Reading a nanobody interface on a DUF2185 protein

One aspartate, on a loop of the target, meets a tyrosine, an arginine and a tryptophan from the starting binder's framework. The target is a DUF2185 domain-containing protein from Pseudomonadota, possibly shown as a single domain, and the binder is a nanobody. Every structure and every effect on binding here is a computer prediction, not a measurement.

Target sequence: MNPWPFSDPPNIAVIANKNFFTGDNWIAYVSHDEDDGGWQFHGPESNPSESDMVLVSLASIAEHDPNVCALADLPLGWRAWRDTKESIWQRAPA

Starting nanobody: DVQLQASGGGSVQAGGSLRLSCVASQNVFNAYEVGWYRQVPGSQRERVALIYYGKLLYAGSVEGRFTISRDNAKNSIYLQMNNLKPEDSAVYYCRAKGEKGYWGQGTQVTVSS

The two are predicted to dock like this:
């Protein structure tokens, strides 16, 4: 068994881009927001007003891209990013 | 100071409907994120339905049953909740987040089987 690595429940709703799941995009930027305790997952595009935003379960993100689980200990108020899907995550306070 | 007043909660049997309202003391629902969260005691507050950069986003557990709407003329947002389930029982909080974030005081929804 692989234990769930996040302190958040697997079914918690997170902001994401539906294009992660169609294969045209990848998760490039993650924030763990202090103000609501929630998570956001964004592609390499920098414009958050894009029409493709969705709420999905945190579990569906982790299933789709298991490398996101390396961020399970990302503190509230922090962000993480990577240059490619295969790159190691860089982290900083937001 | 901005105040958000949530109302419309109550007790209902499973399969029933409720409509939540949230009225703001100032025009804050043009913010980039407005919407509804819910919380069960002992758990973290979770997103239910958002208007996020103009897009309507729903948690999977409520999609097709809940509808968020906004009336800027009344400084209000709403949550129409249909086909309610016992799992929907929680305190529901409205939220507006732009330059600053504001929360309502919450309204209790109790769904009995």
């Amino acid at each position: 068994m692989n234990p769930w690595p996040f302190s958040d429940p697997p079914n918690i709703a997170v902001i994401a881009n539906k294009n992660f799941f169609t294969g045209d995009n990848w998760i490039a930027y993650v924030s763990h927001d202090e103000d609501d305790g929630g998570w956001q997952f964004h592609g390499p595009e920098s414009n958050p007003s894009e029409s493709d935003m969705v709420l999905v379960s945190l579990a569906s993100i982790a299933e789709h891209d298991p490398n996101v689980c390396a961020l399970a200990d990302l503190p509230l108020g922090w962000r993480a990013w990577r240059d490619t899907k295969e790159s190691i995550w860089q982290r900083a306070p937001a | 100071d901005v105040q958000l007043q949530a109302s419309g909660g109550g007790s209902v049997q499973a399969g029933g409907s409720l409509r939540l309202s949230c009225v703001a003391s100032q025009n804050v629902f043009n913010a980039y994120e407005v919407g509804w969260y819910r919380q069960v005691p002992g758990s973290q507050r979770e997103r239910v339905a958002l208007i996020y950069y103009g897009k309507l986003l729903y948690a999977g557990s409520v999609e097709g049953r809940f509808t968020i709407s906004r009336d800027n003329a009344k400084n209000s947002i709403y949550l129409q909740m249909n086909n309610l389930k016992p799992e929907d029982s929680a305190v529901y909080y409205c939220r507006a987040k732009g330059e600053k974030g504001y929360w309502g005081q919450g309204t209790q929804v109790t769904v009995s089987s």

Numbering is sequential along each chain, without an antibody scheme. That aspartate is the target's Asp36, and nearby strands present Ile15, Met53, Val54 and Leu55. Each step edits the parent, meaning the best design so far.

1. How does A59Y alter the way the binder recognises the target? Predicted recognition worsens sharply, and the edit is dropped. The binder's Ala59, in CDR2, only grazes target Ala13 and Leu55. With tyrosine there, no reliable complex emerges, perhaps because the ring needs more room than this spot offers.

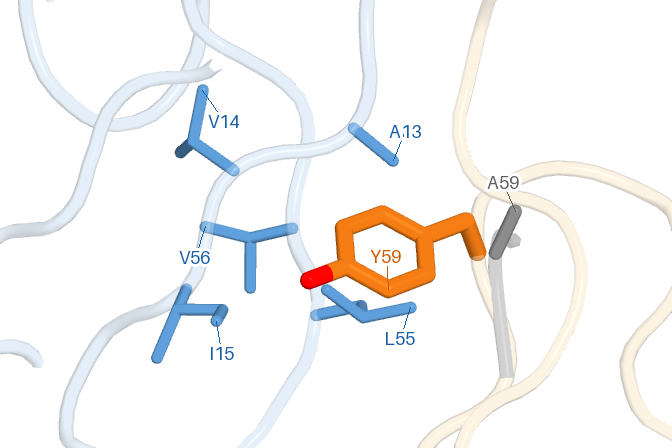
A59Y, laid onto the parent's pose near target Ala13 and Leu55, with the old side chain gray, the new one orange and target residues blue. These views use one predicted model apiece and draw its polar contacts as dashes; some don't hold up in repeat predictions, and the text doesn't count them.

2. Does Y53H gain or lose affinity against the parent? Neither: predicted affinity is conserved, and the parent stays. Tyr53 in CDR2 rests on target Pro48 and Ser49, whereas histidine lies against Glu50, which binder Lys55 now touches too. The smaller ring seems to trade one contact for a comparable one.

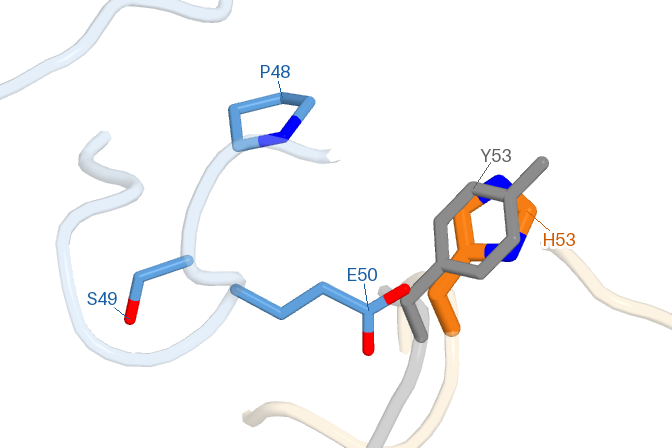
Y53H beside target Pro48, Ser49 and Glu50.

3. For binding, is V34L an improvement or a regression? It is a predicted improvement and becomes the parent. Neither valine nor leucine at this CDR1 position touches the target steadily, so the contacts offer no explanation. The larger side chain might settle the nanobody's own core.

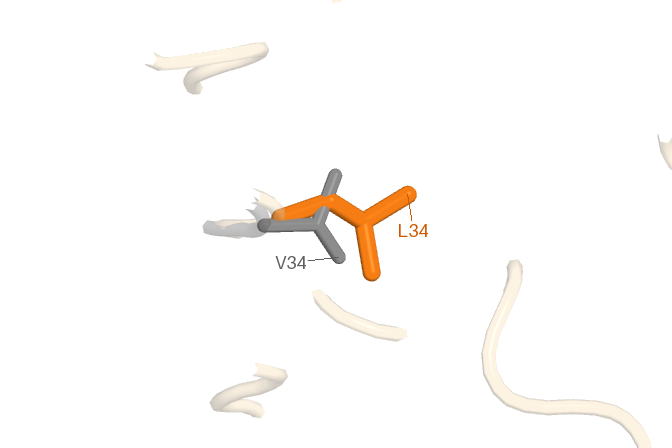
V34L, with no target residue close enough to draw.

4. What does K97R do to recognition? Recognition is predicted to worsen, so lysine stays. Lys97 in CDR3 lies against target Asp35 and forms a salt bridge with it. Arginine still touches Asp35 but bridges to Asp36, while binder Lys55 picks up target Met53. Since binder Arg47 already pairs with Asp36, the redirected charge may add little.

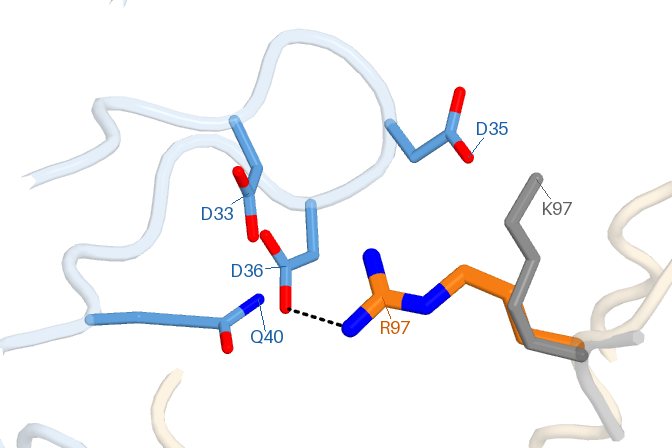
K97R among target Asp33, Asp35, Asp36 and Gln40.

5. Does E33N+K97A gain or lose affinity? It loses a great deal of predicted affinity and is discarded. Asparagine removes the CDR1 charge of Glu33 from beside the like-charged target Asp36, but alanine gives up the salt bridge to Asp35, and neither new residue keeps a steady contact. Binder Arg47 also gains a bridge to target Asp33 and loses its hydrogen bond to the Ala13 backbone. Losing Lys97 plausibly outweighs any relief from repulsion, though the edits are not separated.

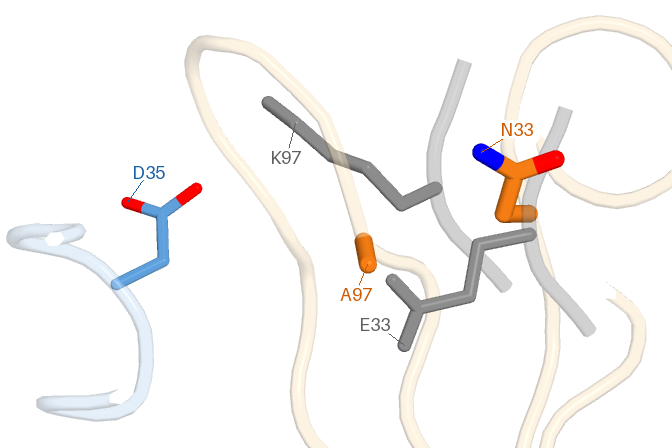
E33N+K97A near target Asp35.

6. Is Y52L an advance or a setback for binding? Neither: it is predicted to perform on par, and the parent stands. Tyr52 in CDR2 covers target Ile15 and Met53 and hydrogen-bonds to Gln40. Leucine keeps only the hydrophobic contacts, which suggests that the hydrogen bond is dispensable.

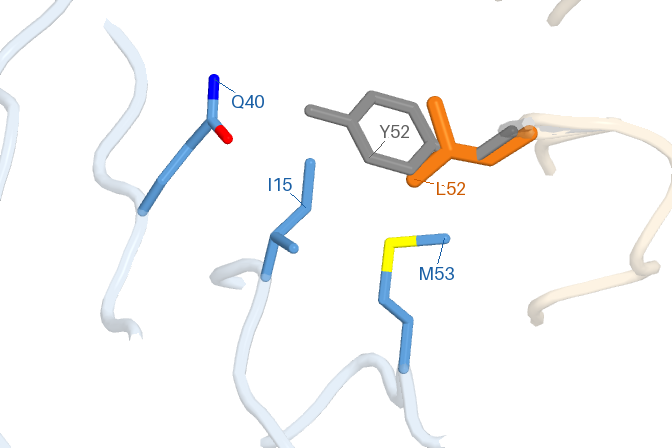
Y52L with target Ile15, Gln40 and Met53.

7. How does Y32P+G101A change recognition? Predicted recognition improves, and both edits pass into the new parent. Position 32 in CDR1 has no steady target contact before or after, while Ala101 in CDR3 reaches target Asp35, as glycine did not. Binder Glu33 no longer sits close to Asp36, and binder Gln44 and Lys55 gain contact with target Pro9 and Ser51, respectively. In exchange, Lys97 loses its salt bridge and Tyr52 leaves Met53. Both edits could stiffen their loops, but neither can claim the gain alone.

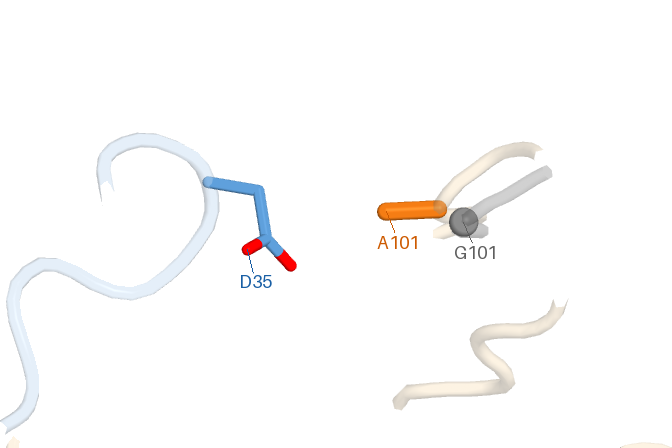
G101A beside target Asp35.

8. Does affinity rise or fall with L57F? Predicted affinity falls steeply, and leucine is retained. Leu57 in CDR2 nestles against target Met53, Val54 and Leu55, while the phenylalanine variant finds no dependable binding position. Both side chains are hydrophobic, so the trouble is probably the size and rigid shape of the ring.

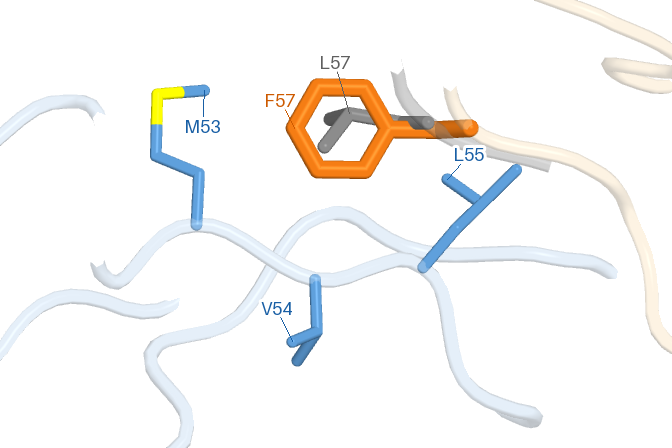
L57F against target Met53, Val54 and Leu55.

9. Is E33R+K55S an improvement or a regression? It is a large predicted regression and is set aside. Binder Glu33 only brushes target Gln40, whereas arginine forms a salt bridge with target Asp33. In CDR2, serine replaces Lys55's contact and backbone hydrogen bond at target Ser51 with a bond to the Glu50 backbone. Meanwhile binder Gln44 loses Pro9, Arg47 its bond to Ala13, and Ala101 its touch on Asp35. The new bridge may come at the price of a shifted interface.

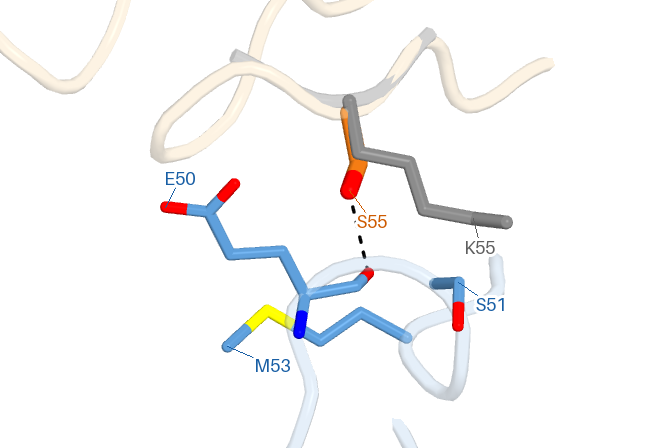
K55S near target Glu50, Ser51 and Met53.

10. How is recognition affected by Y53W? Predicted recognition is unchanged, as is the parent. Binder Tyr53 by now leans on target Glu50, and tryptophan finds no steady partner. Binder Tyr52 regains Met53 while Lys55 stops resting on Ser51, so these small exchanges may cancel.

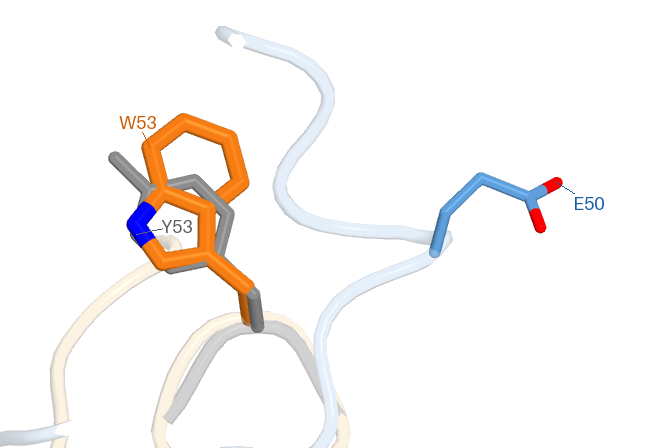
Y53W near target Glu50.

11. Does L50E gain or lose affinity? It is predicted to lose heavily and goes no further. The binder's Leu50, in CDR2, sits on target Ile15 and Leu55, and with glutamate the complex cannot be placed with confidence. Burying a charge against these hydrocarbon side chains would strip away its water without supplying a partner.

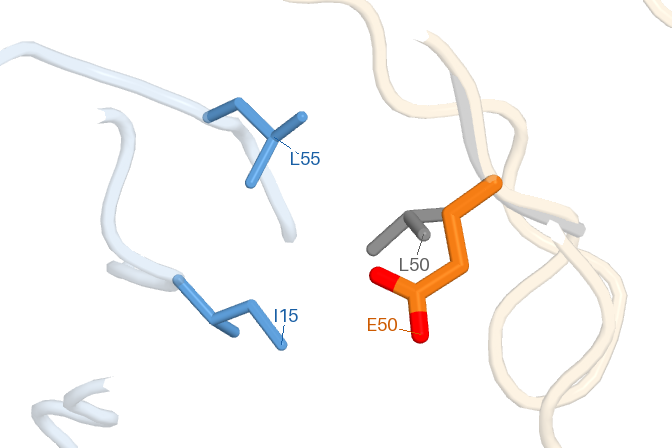
L50E, laid onto the parent's pose beside target Ile15 and Leu55.

12. Does Y52W bind better or worse than the parent? Its predicted binding is on par, so tyrosine remains. Tryptophan keeps target Ile15, adds Met53 and gives up the hydrogen bond to Gln40. Binder Lys97 recovers its bridge to Asp35, but Arg47 loses target Leu55 and Leu50 loses Ile15. As with leucine, hydrophobic cover at position 52 appears sufficient.

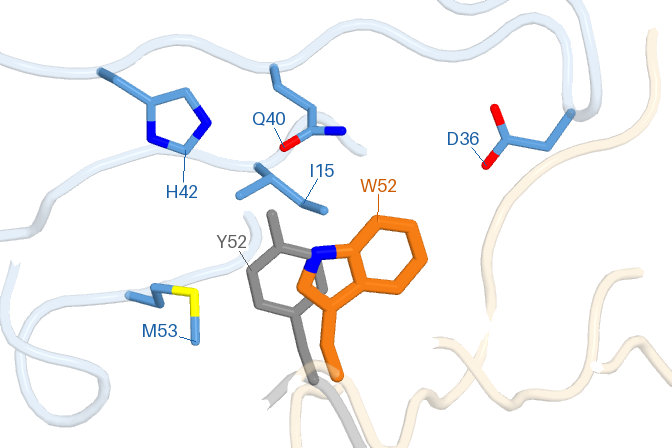
Y52W with target Ile15, Gln40, His42 and Met53.

13. How does Y58H alter recognition? It leaves predicted recognition unchanged and is not adopted. Either ring at this CDR2 position merely skims target Leu55, so there is probably little to gain or lose between them.

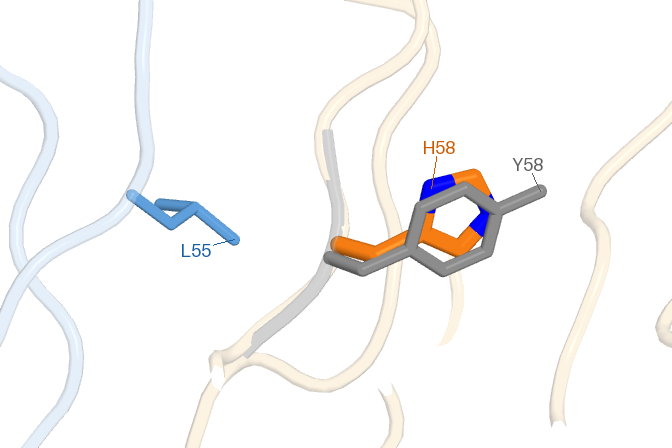
Y58H near target Leu55.

14. Does E33D+K55S gain or lose affinity? Neither: computed affinity is conserved, and the parent holds. Aspartate gives up Glu33's faint touch on target Gln40, and serine again trades the Ser51 contacts for a bond to the Glu50 backbone. This variant differs from that of step 9 only at binder position 33, which points to arginine as the cause of that loss, despite its salt bridge.

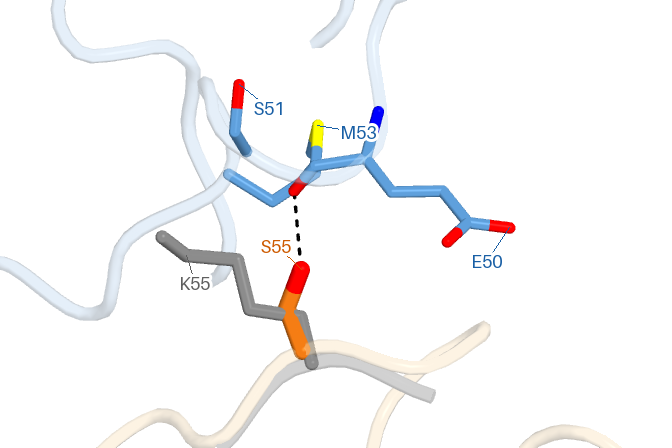
K55S beside target Glu50, Ser51 and Met53.

15. Is Y53T an improvement or a regression? It is a predicted regression, and Tyr53 stays. Threonine leaves target Glu50 and scarcely reaches Met53, which binder Tyr52 touches again. Histidine and tryptophan are tolerated here, so a ring may matter, although tryptophan's lack of contacts means that touching the target cannot be the whole reason.

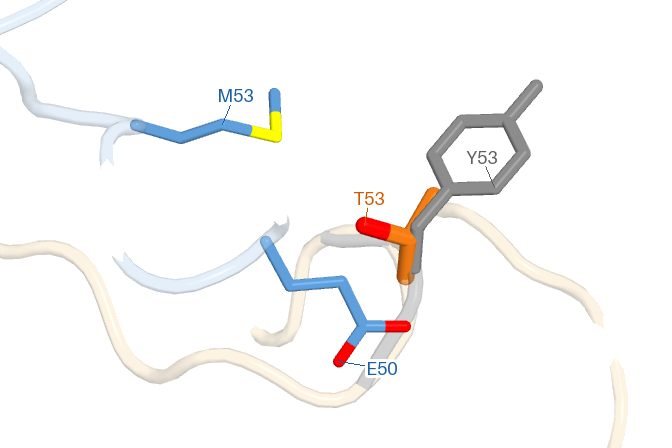
Y53T near target Glu50 and Met53.

16. What happens to recognition with K55L+L57A? It is predicted to worsen, and both edits are dropped. Leucine at binder position 55 exchanges the Ser51 hydrogen bond for contact with target Met53. Ala57 keeps target Leu55 but loses Met53 and Val54, and in the framework Gln44 and Glu46 let go of target Pro9 and Ile12. Thinner coverage of the hydrophobic strand is a plausible cause, though neither edit is tested alone.

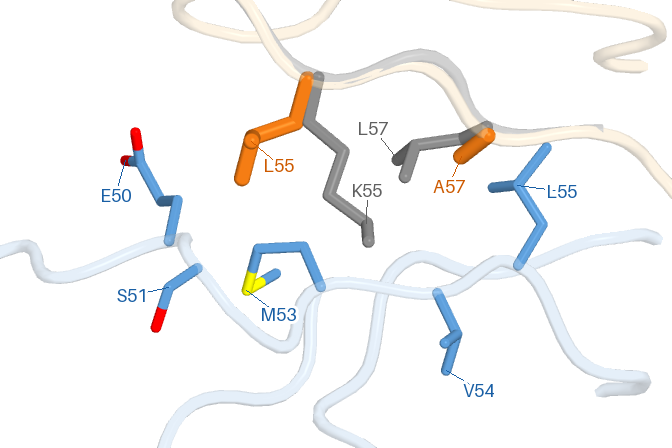
K55L+L57A along target Ser51, Met53, Val54 and Leu55.

17. Does L57Y+K97Y gain or lose affinity? It loses much of its predicted affinity and is rejected. In the parent, Leu57 fits against target Met53, Val54 and Leu55, and Lys97 touches Asp35. The variant yields no trustworthy complex. A ring at position 57 echoes step 8, but removing a positive charge beside the acidic loop may also contribute.

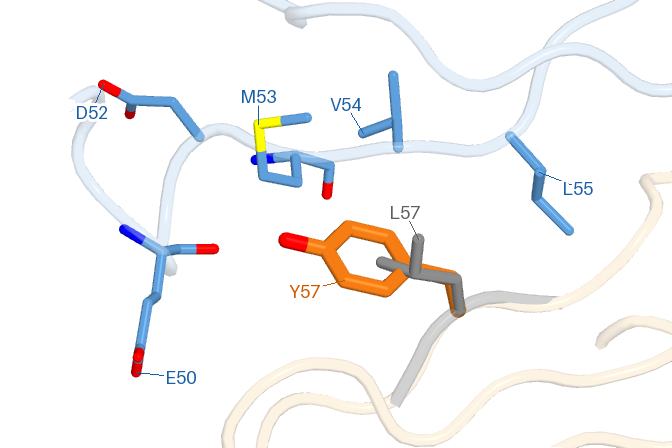
L57Y, laid onto the parent's pose by target Met53, Val54 and Leu55.

18. Is L50Y+Y52Q an advance or a setback? It is a large predicted setback, leaving the parent in place. Binder Tyr50 keeps target Ile15 but loses Leu55, while Gln52 preserves Ile15 and the Gln40 hydrogen bond and adds Met53. Binder Gln44, Glu46 and Arg47 lose contact with target Pro9, Ile12 and Gly38, respectively. The bulkier residue at 50 may lever the framework away, though the more polar one at 52 could share the blame.

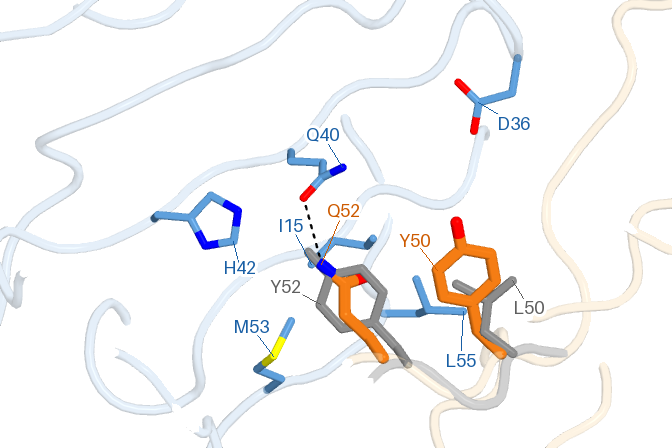
L50Y+Y52Q among target Ile15, Gln40, Met53 and Leu55.

19. How does Y52I+K97W alter recognition? Predicted recognition worsens greatly, and the parent is kept. The edits replace Tyr52, which meets target Ile15 and Gln40, and Lys97, which meets Asp35, and no credible complex results. Because position 52 accepts leucine and tryptophan, suspicion falls on the bulky, uncharged Trp97, but branched isoleucine is not cleared.

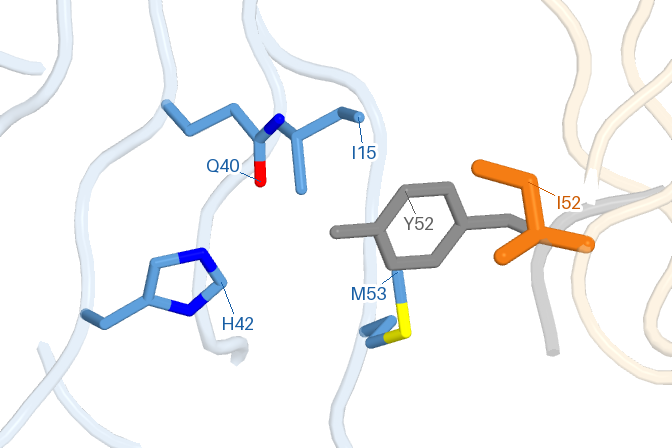
Y52I near target Ile15, Gln40, His42 and Met53.

The best design overall comes from step 7 and carries Y32P+V34L+G101A. Its interface is modelled with confidence, and its predicted binding is far better than that of the start.

Final nanobody: DVQLQASGGGSVQAGGSLRLSCVASQNVFNAPELGWYRQVPGSQRERVALIYYGKLLYAGSVEGRFTISRDNAKNSIYLQMNNLKPEDSAVYYCRAKGEKAYWGQGTQVTVSS

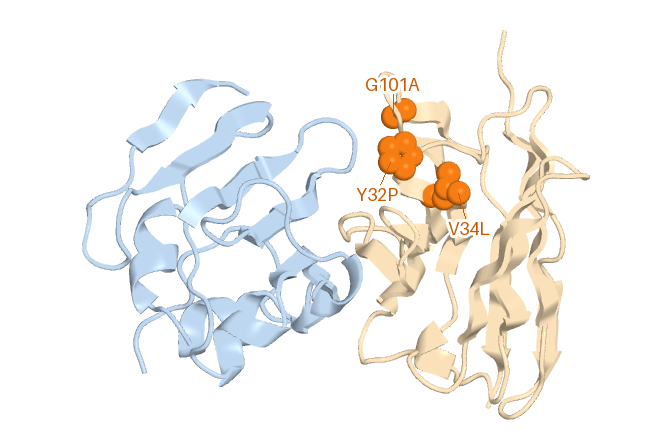
The whole final complex, with the target pale blue, the binder pale orange and side chains that differ from the start as orange spheres.

So what does this target want? At its acidic loop, the predictions favor binder Arg47 and Arg95 pairing with Asp36, Arg95 also pairing with Asp35, and Tyr37 and Trp103 closing around Asp36. Arg47 also bonds to the target backbone at Ala13 and Trp39, while Gln44 holds Asp8, Pro9 and Ile12. These binder residues are never edited, so their case rests on modelled contacts alone. Beside target Asp35, lysine is preferred at 97, and alanine at 101 is favored in company with Pro32 and Leu34.

On the hydrophobic patch of target Ile15, Met53, Val54 and Leu55, the predictions favor leucine at binder positions 50 and 57. Position 52 accepts tyrosine, leucine or tryptophan, and 53 does best with a ring. They argue against a negative charge at 50, aromatic bulk at 57, tyrosine at 59 and arginine at 33 or 97, even where that arginine makes a new salt bridge.